Engineer: The site on this cold shock protein mixes exposed aromatic rings with serines and many charged side chains. How does a nanobody cover the rings while satisfying polar groups that water already serves well?

The target sequence is: MPTGKVKFFNQDKGFGFITPESGGPDVFVHVSSLEYGDALKEGQSVSYDLGQDRKTGKSKAENVRSL

The starting nanobody is: EVQLVESGGGLVQPGGSLRLSCAASGRITKFAAMAWYRQAPGKGRELVAGINYDGNTKYADSVKGRFTISRDNAKNTLYLQMNSLRPEDTAVYYCAATHENSRDRKDFEESAMQYWGQGTLVTVSS

Backbone model:
Amino acid sequence: MPTGKVKFFNQDKGFGFITPESGGPDVFVHVSSLEYGDALKEGQSVSYDLGQDRKTGKSKAENVRSL
Amino acid sequence: EVQLVESGGGLVQPGGSLRLSCAASGRITKFAAMAWYRQAPGKGRELVAGINYDGNTKYADSVKGRFTISRDNAKNTLYLQMNSLRPEDTAVYYCAATHENSRDRKDFEESAMQYWGQGTLVTVSS
């Protein structure tokens, strides 16, 4: 199960990025992929599934949960 | 389980106004996008207007300047204010929503919509 720390999350726009614990590029996270709540906090530890944006092919986080 | 329930349809004369509402309920209602579609007799279903979580909108050319889409994320409710109604606006109007997010936020493809309401009939006739 991938894990990482929230780099930032913009509550008004509903998105942010996660810095993966394993390294590699930051992972996009949208509020619609949170399991609970409507925001994340900078520095918060999360677990997630890796998915792809079907239109752009870029990686994104799915089923995001706070740790 | 997500449910979408439309209301506000009815019979109105040309030039009149209606306001459609769509109430969403269920465990997960933080939608990436919501939209109104319509289907007139003998025609395919078409996008009327869409709105993303951050408030970005898209309108069909035929309704620009007359219709206004809005959403209340706290109440999980989608609205469509329809002004200056014309007979060609007669259709069944459907509320749609999706959790499918994309960094390309201006595309409200029908195939990406995961949840649909039952539809509400709008008839514009003299």

Analyst: All structures and binding outcomes here are computed, with no experimental measurement behind them. At the start, the binder's CDR1 and CDR2 loops meet around target Val31, while CDR3 reaches from target Phe28 and His30 to the charged stretch between Asp53 and Lys60.

Engineer: What is the expected binding outcome of Ala112Glu in the binder?

Analyst: Probably improved binding. Ala112, in CDR3, has no lasting contact with the target, whereas the longer, negatively charged glutamate forms a salt bridge with target Lys55. That pairing likely explains the gain, and this variant becomes the current lead.

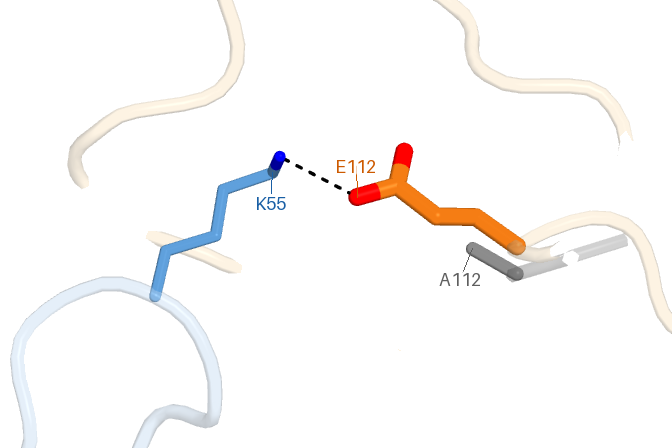
Ala112Glu beside target Lys55, with the old side chain gray, the new one orange and target residues blue. Throughout, dashed lines are the polar contacts of just the one model drawn; a bond that most other predictions lack is treated as absent in the text.

Engineer: I'm deciding whether to order His99Lys+Asn101Tyr. Is it predicted to bind better or worse than the current lead?

Analyst: Far worse. In CDR3, His99 makes a backbone hydrogen bond to target Ser32, while Asn101 rests against target His30 and hydrogen-bonds to Ser32, Ser33 and Lys60. The variant has no reliable placement. Tyrosine may be too bulky to replace that small amide, though the edits aren't separated.

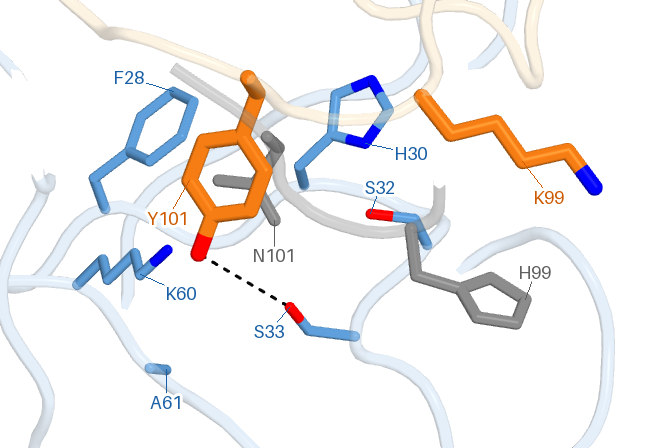
His99Lys+Asn101Tyr near target His30, Ser32, Ser33 and Lys60.

Engineer: Should we expect the target to be bound less tightly after Arg27Lys+Tyr53Gly?

Analyst: Yes, much less tightly in the prediction. Arg27 in CDR1 only grazes target Tyr36, but Tyr53 in CDR2 covers target Lys13, Gly14, His30 and Val31. Losing that ring is the likelier cause, although how the variant would sit is uncertain.

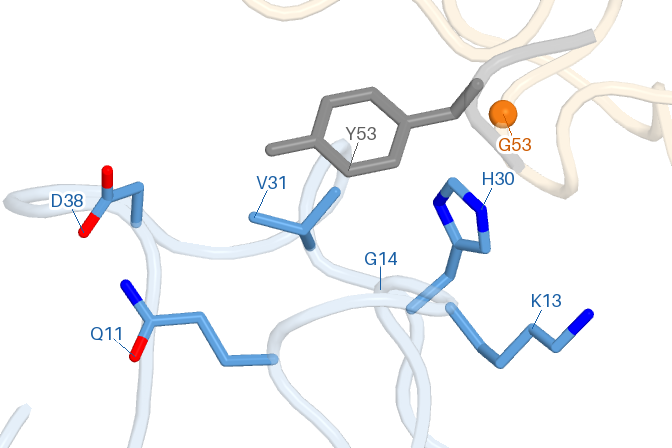
Tyr53Gly laid onto the earlier design's pose, near target Lys13, Gly14, His30 and Val31.

Engineer: What is expected from Asn101His+Arg105Tyr?

Analyst: Probably greatly diminished binding, with no dependable bound structure. Arg105 in CDR3 only brushes target Lys55, so suspicion falls on replacing Asn101. Histidine can form hydrogen bonds, but its ring may not present them to the target serines as the amide does.

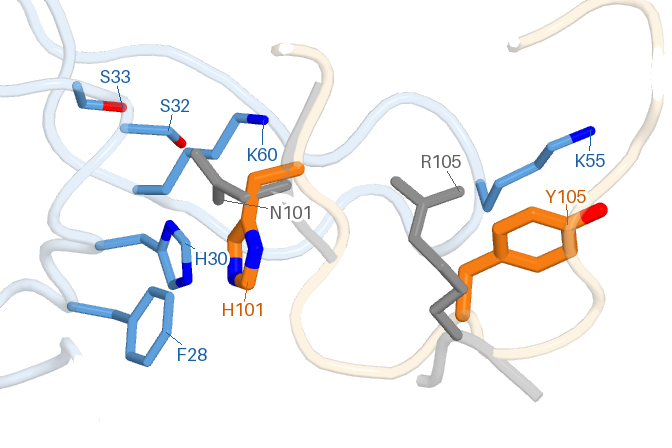
Asn101His+Arg105Tyr near target His30, Ser32, Ser33 and Lys55.

Engineer: Is Asn56Gly predicted to bind better or worse than the current lead?

Analyst: Worse; predicted binding drops sharply. Asn56 in CDR2 has no persistent target contact, and the variant's placement is unresolved, so contacts don't explain this result.

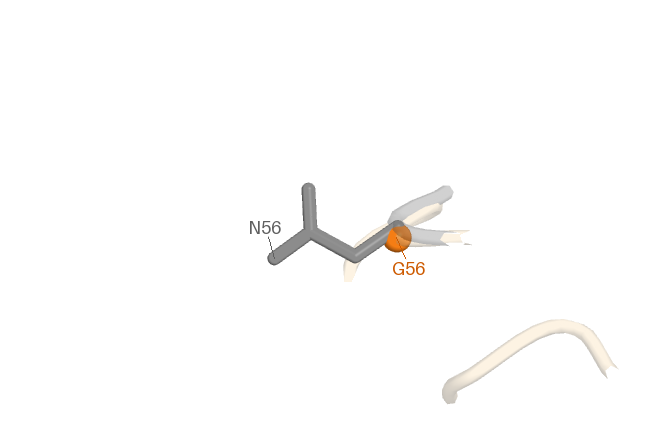
Asn56Gly laid onto the earlier design's pose, with no target residue close enough to draw.

Engineer: Will modelled binding be looser after His99Thr+Glu112Gln?

Analyst: Yes, far looser, and no convincing complex emerges. Neutral glutamine cannot keep Glu112's salt bridge to target Lys55, and threonine, branched near the backbone, might disturb position 99's bond to target Ser32. Either edit could contribute.

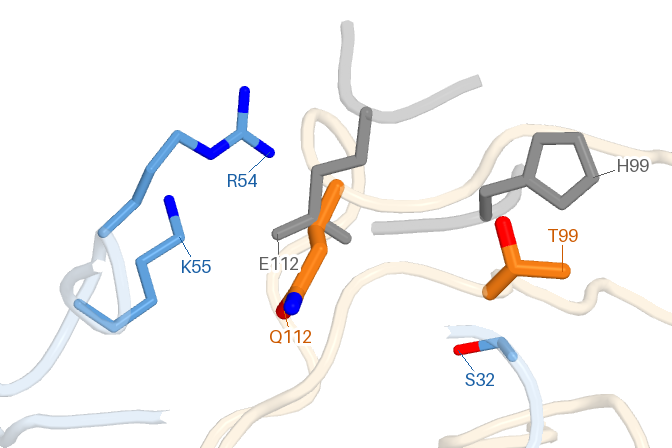
His99Thr+Glu112Gln near target Ser32, Arg54 and Lys55.

Engineer: What is the expected outcome of Arg103Trp+Arg105Ile?

Analyst: Probably much weaker binding. Arg103 in CDR3 lies against target Phe28 and makes a backbone hydrogen bond to Asp53, while the binder's Arg105 is peripheral. The variant can't be placed with confidence, but rigid tryptophan may fit poorly where flexible arginine lies.

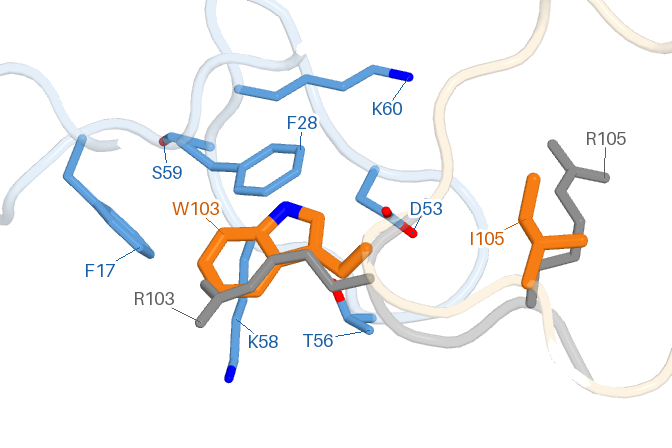
Arg103Trp+Arg105Ile near target Phe17, Phe28, Asp53 and Lys58.

Engineer: If I order Asn101Tyr+Arg103Tyr, should I expect better or worse binding?

Analyst: Expect far worse. The edits replace both the amide bonded to the target serines and the arginine against target Phe28. No trustworthy pose results; plausibly, the rings cannot reproduce that polar fit.

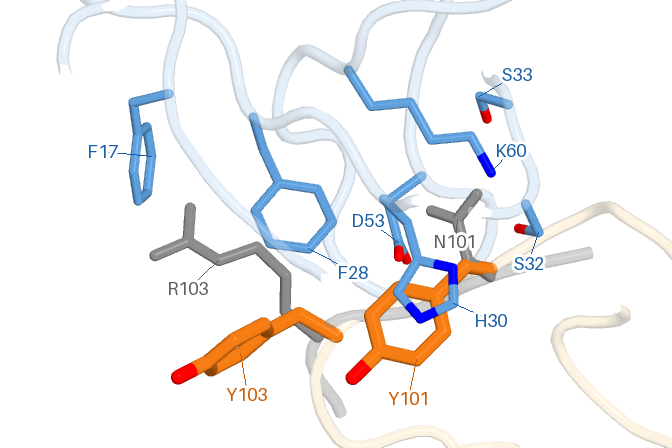
Asn101Tyr+Arg103Tyr near target Phe28, His30, Ser32 and Ser33.

Engineer: Is the target predicted to be held less tightly after Asp54Asn?

Analyst: Yes, much less tightly. Asp54 in CDR2 sits against target Lys13, which asparagine hardly reaches. The side chains are similar in size, so the negative charge probably matters beside that lysine, even without a modelled salt bridge.

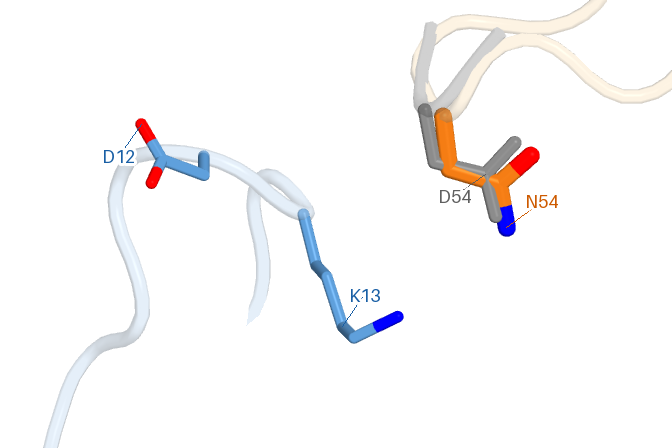
Asp54Asn beside target Asp12 and Lys13.

Engineer: What is the binding forecast for His99Lys+Asn101Phe?

Analyst: Probably a large loss. Phe101 contacts target Phe28, His30, Asp53 and Lys60, but asparagine's hydrogen bonds disappear. Lys99 only skims target Ser32, and the binder's Glu100 loses its salt bridge to target Lys60. Broader packing apparently fails to repay the lost polar contacts.

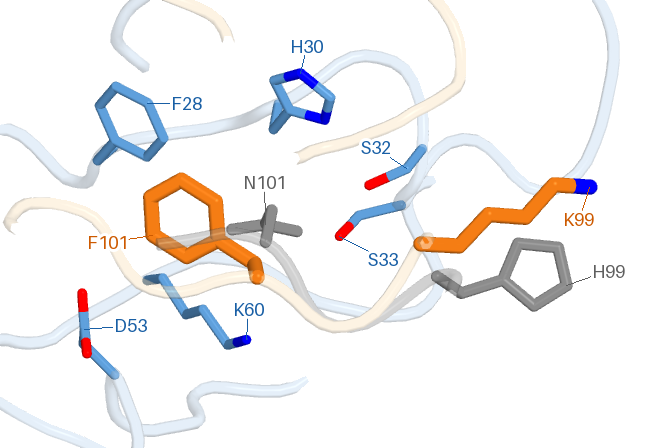
His99Lys+Asn101Phe near target Phe28, His30, Ser32 and Lys60.

Engineer: Does Tyr53Gln+Asp54Asn come out better or worse than the current lead?

Analyst: Worse; computed binding falls steeply, leaving the pose uncertain. CDR2 gives up both its ring over target Gly14 and Val31 and its charge beside target Lys13. Asp54Asn is already damaging alone, so glutamine's share is unknown.

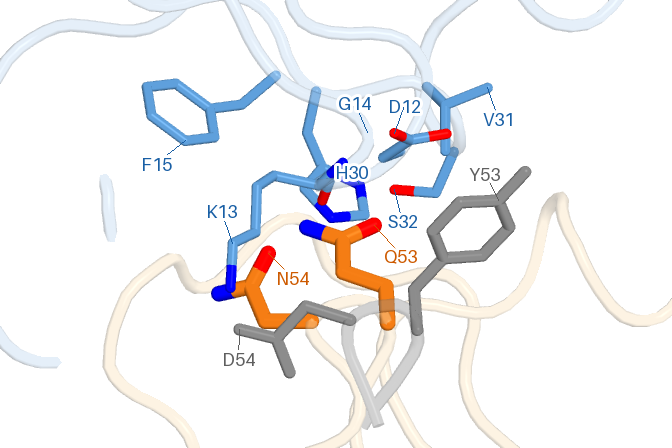
Tyr53Gln+Asp54Asn laid onto the earlier design's pose, near target Lys13, Gly14, His30 and Val31.

Engineer: Should we expect a looser hold after Ile28Pro+Asn56Gly?

Analyst: No, a tighter one is predicted, and both edits enter the current lead. Neither position contacts the target steadily before or after, and the binder's Lys30 loses its hydrogen bond to the backbone of target Gly37, so contacts don't explain the gain. Since Asn56Gly alone fares badly, proline makes the difference in this pairing, perhaps by restricting CDR1's shape.

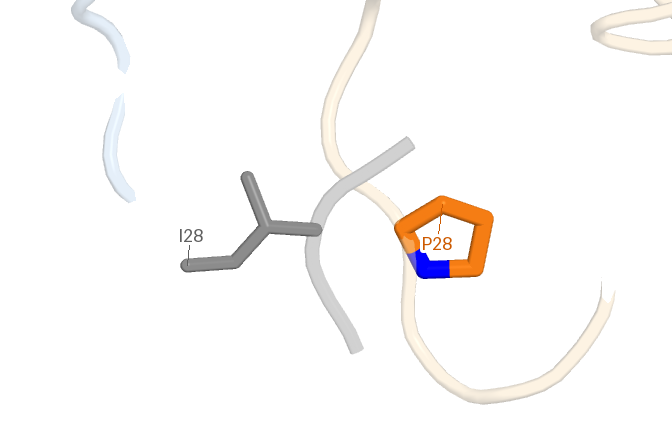
Ile28Pro, with no target residue close enough to draw.

Engineer: What is the expected binding outcome of His99Lys+Ser102Thr?

Analyst: Probably improved binding, and both edits are carried forward. Lys99 keeps the backbone bond to target Ser32. Thr102, like serine, hydrogen-bonds to target Asp53 and leans on Lys55, while the binder's Glu100 loses a salt bridge to target Arg54. The contacts show no clear gain; threonine's extra methyl might steady CDR3, but neither edit is isolated.

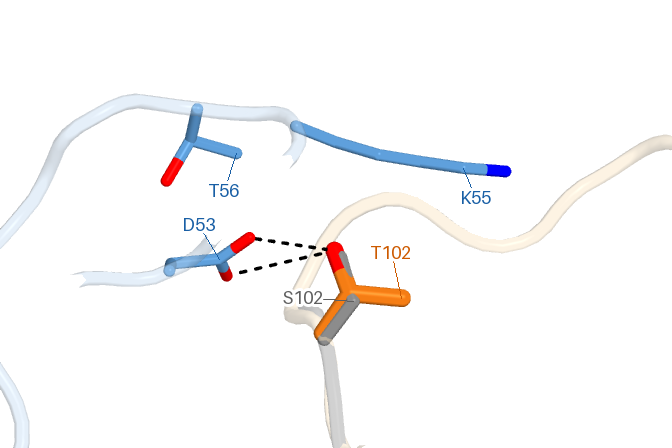
Ser102Thr near target Asp53, Lys55 and Thr56.

Engineer: I'm considering Asn101Asp+Arg103Ser. Better or worse than the current lead?

Analyst: Far worse in predicted binding. Asp101 still meets target His30 and keeps the backbone bond to Lys60, but loses the other hydrogen bonds, perhaps because a carboxylate cannot donate them. Ser103 leaves target Phe28, and the binder's Thr102 loses its bond to target Asp53. New salt bridges, from binder Glu100 and Asp107 to target Arg54 and Lys55 respectively, don't compensate.

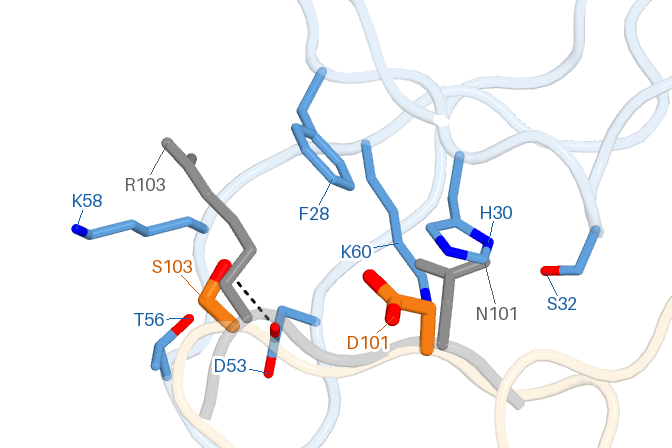
Asn101Asp+Arg103Ser near target Phe28, His30, Ser32, Asp53 and Lys60.

Engineer: Will computed binding weaken after Lys30Leu+Lys99Thr?

Analyst: Yes, greatly. Lys30 in CDR1 lies along target Val31 and Asp38; leucine could suit the valine but offers the aspartate no positive charge. Threonine might also disturb the backbone bond to target Ser32. Without a reliable pose, both explanations are tentative.

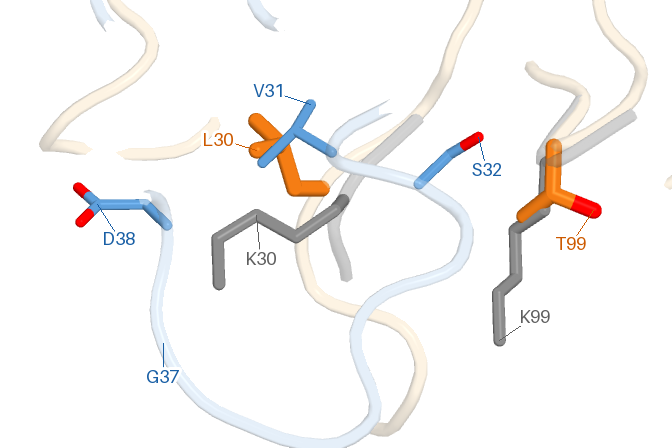
Lys30Leu+Lys99Thr laid onto the earlier design's pose, near target Val31, Ser32, Gly37 and Asp38.

Engineer: What should I expect from Ala32Leu+Asn101His?

Analyst: Probably much poorer binding, with no well-defined complex. The binder's Ala32, in CDR1, just reaches target His30 and Ser32, which Asn101 also contacts. Enlarging both side chains may crowd that spot and disrupt its hydrogen bonds.

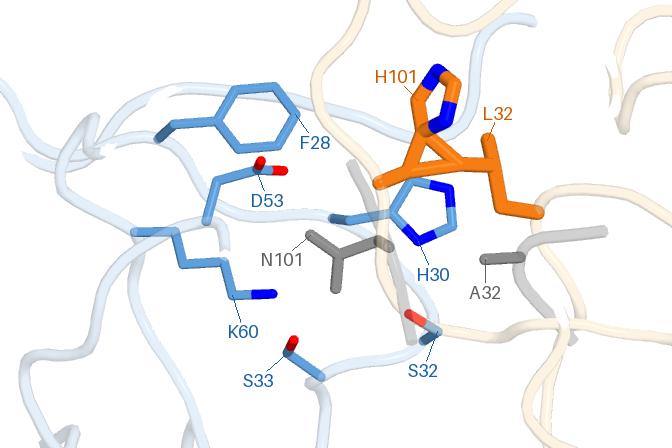
Ala32Leu+Asn101His near target His30, Ser32, Ser33 and Lys60.

Engineer: Would Pro28Asn+Arg103Ser be a better or worse variant to order?

Analyst: Much worse for predicted binding. Asn28 gains a hydrogen bond to the backbone of target Leu34, and Ser103 adds one to target Asp53. However, the contact with target Phe28 goes, as does binder Asp54's contact with target Lys13. Those losses, or removing proline's constraint, may outweigh the new bonds.

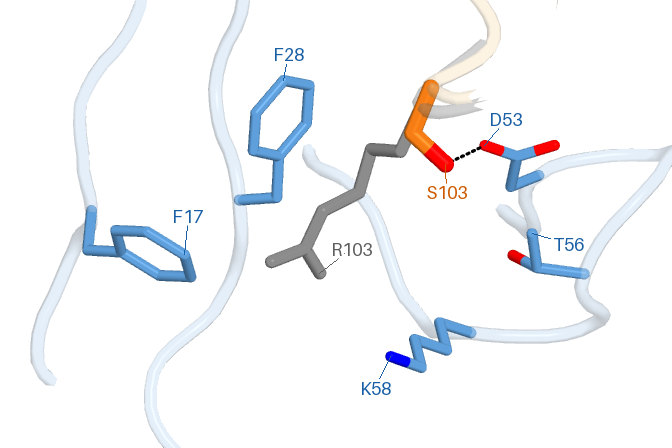
Arg103Ser near target Phe17, Phe28, Asp53 and Lys58.

Engineer: Is the target expected to be bound less tightly after Lys99Tyr+Arg103Tyr?

Analyst: Yes, far less tightly in the prediction. Tyr99 retains the backbone bond to target Ser32. Tyr103 contacts target Phe28, Asp53 and Lys58, adds a hydrogen bond to the backbone of Ser59, and removes a positive charge near Lys58. These contacts look favorable and don't account for the loss.

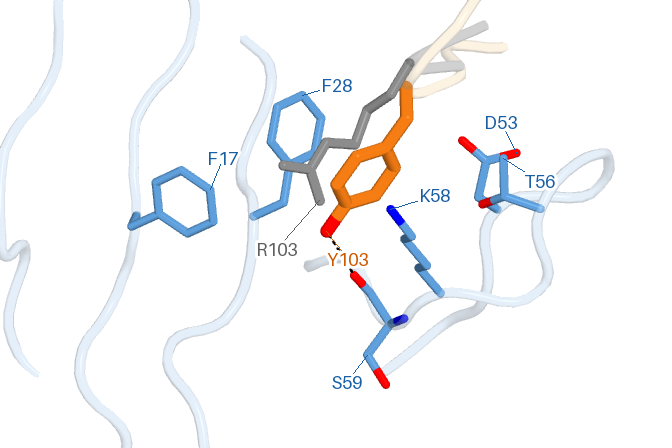
Arg103Tyr near target Phe28, Asp53, Lys58 and Ser59.

Engineer: Which design comes out best overall?

Analyst: The one carrying Ile28Pro+Asn56Gly+His99Lys+Ser102Thr+Ala112Glu. It is predicted to bind far better than the start, with a confidently modelled interface.

Its sequence is: EVQLVESGGGLVQPGGSLRLSCAASGRPTKFAAMAWYRQAPGKGRELVAGINYDGGTKYADSVKGRFTISRDNAKNTLYLQMNSLRPEDTAVYYCAATKENTRDRKDFEESEMQYWGQGTLVTVSS

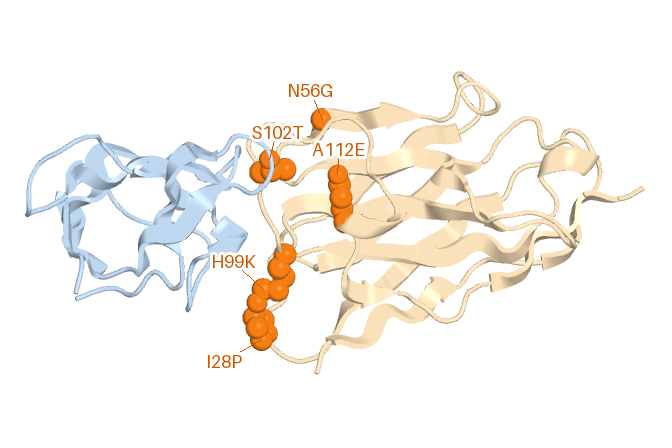
The final complex, with the target pale blue, the binder pale orange and side chains that differ from the start as orange spheres.

Engineer: What does this target want from a binder?

Analyst: The predictions favor a closely fitted, polar CDR3. That means a small amide at 101 to bond with target Ser32, Ser33 and Lys60, a hydroxyl at 102 for target Asp53, and arginine at 103 against target Phe28, despite the nearby Lys58. Histidine or lysine at 99 can keep the backbone bond to target Ser32.

They also favor acidic partners for the target's lysines: binder Asp54 for Lys13, Glu100 for Lys60 and Glu112 for Lys55. The binder's Tyr53 and Lys30 cover the patch around target Val31, and its Gly56 is favored only alongside Pro28.

They argue against neutralizing Asp54, removing the ring at 53, putting a ring or an acid at 101, or replacing Arg103 with serine or an aromatic. Only the first of those warnings rests on a single edit; the others come from pairs. At this site, added contacts are no assurance of better predicted binding.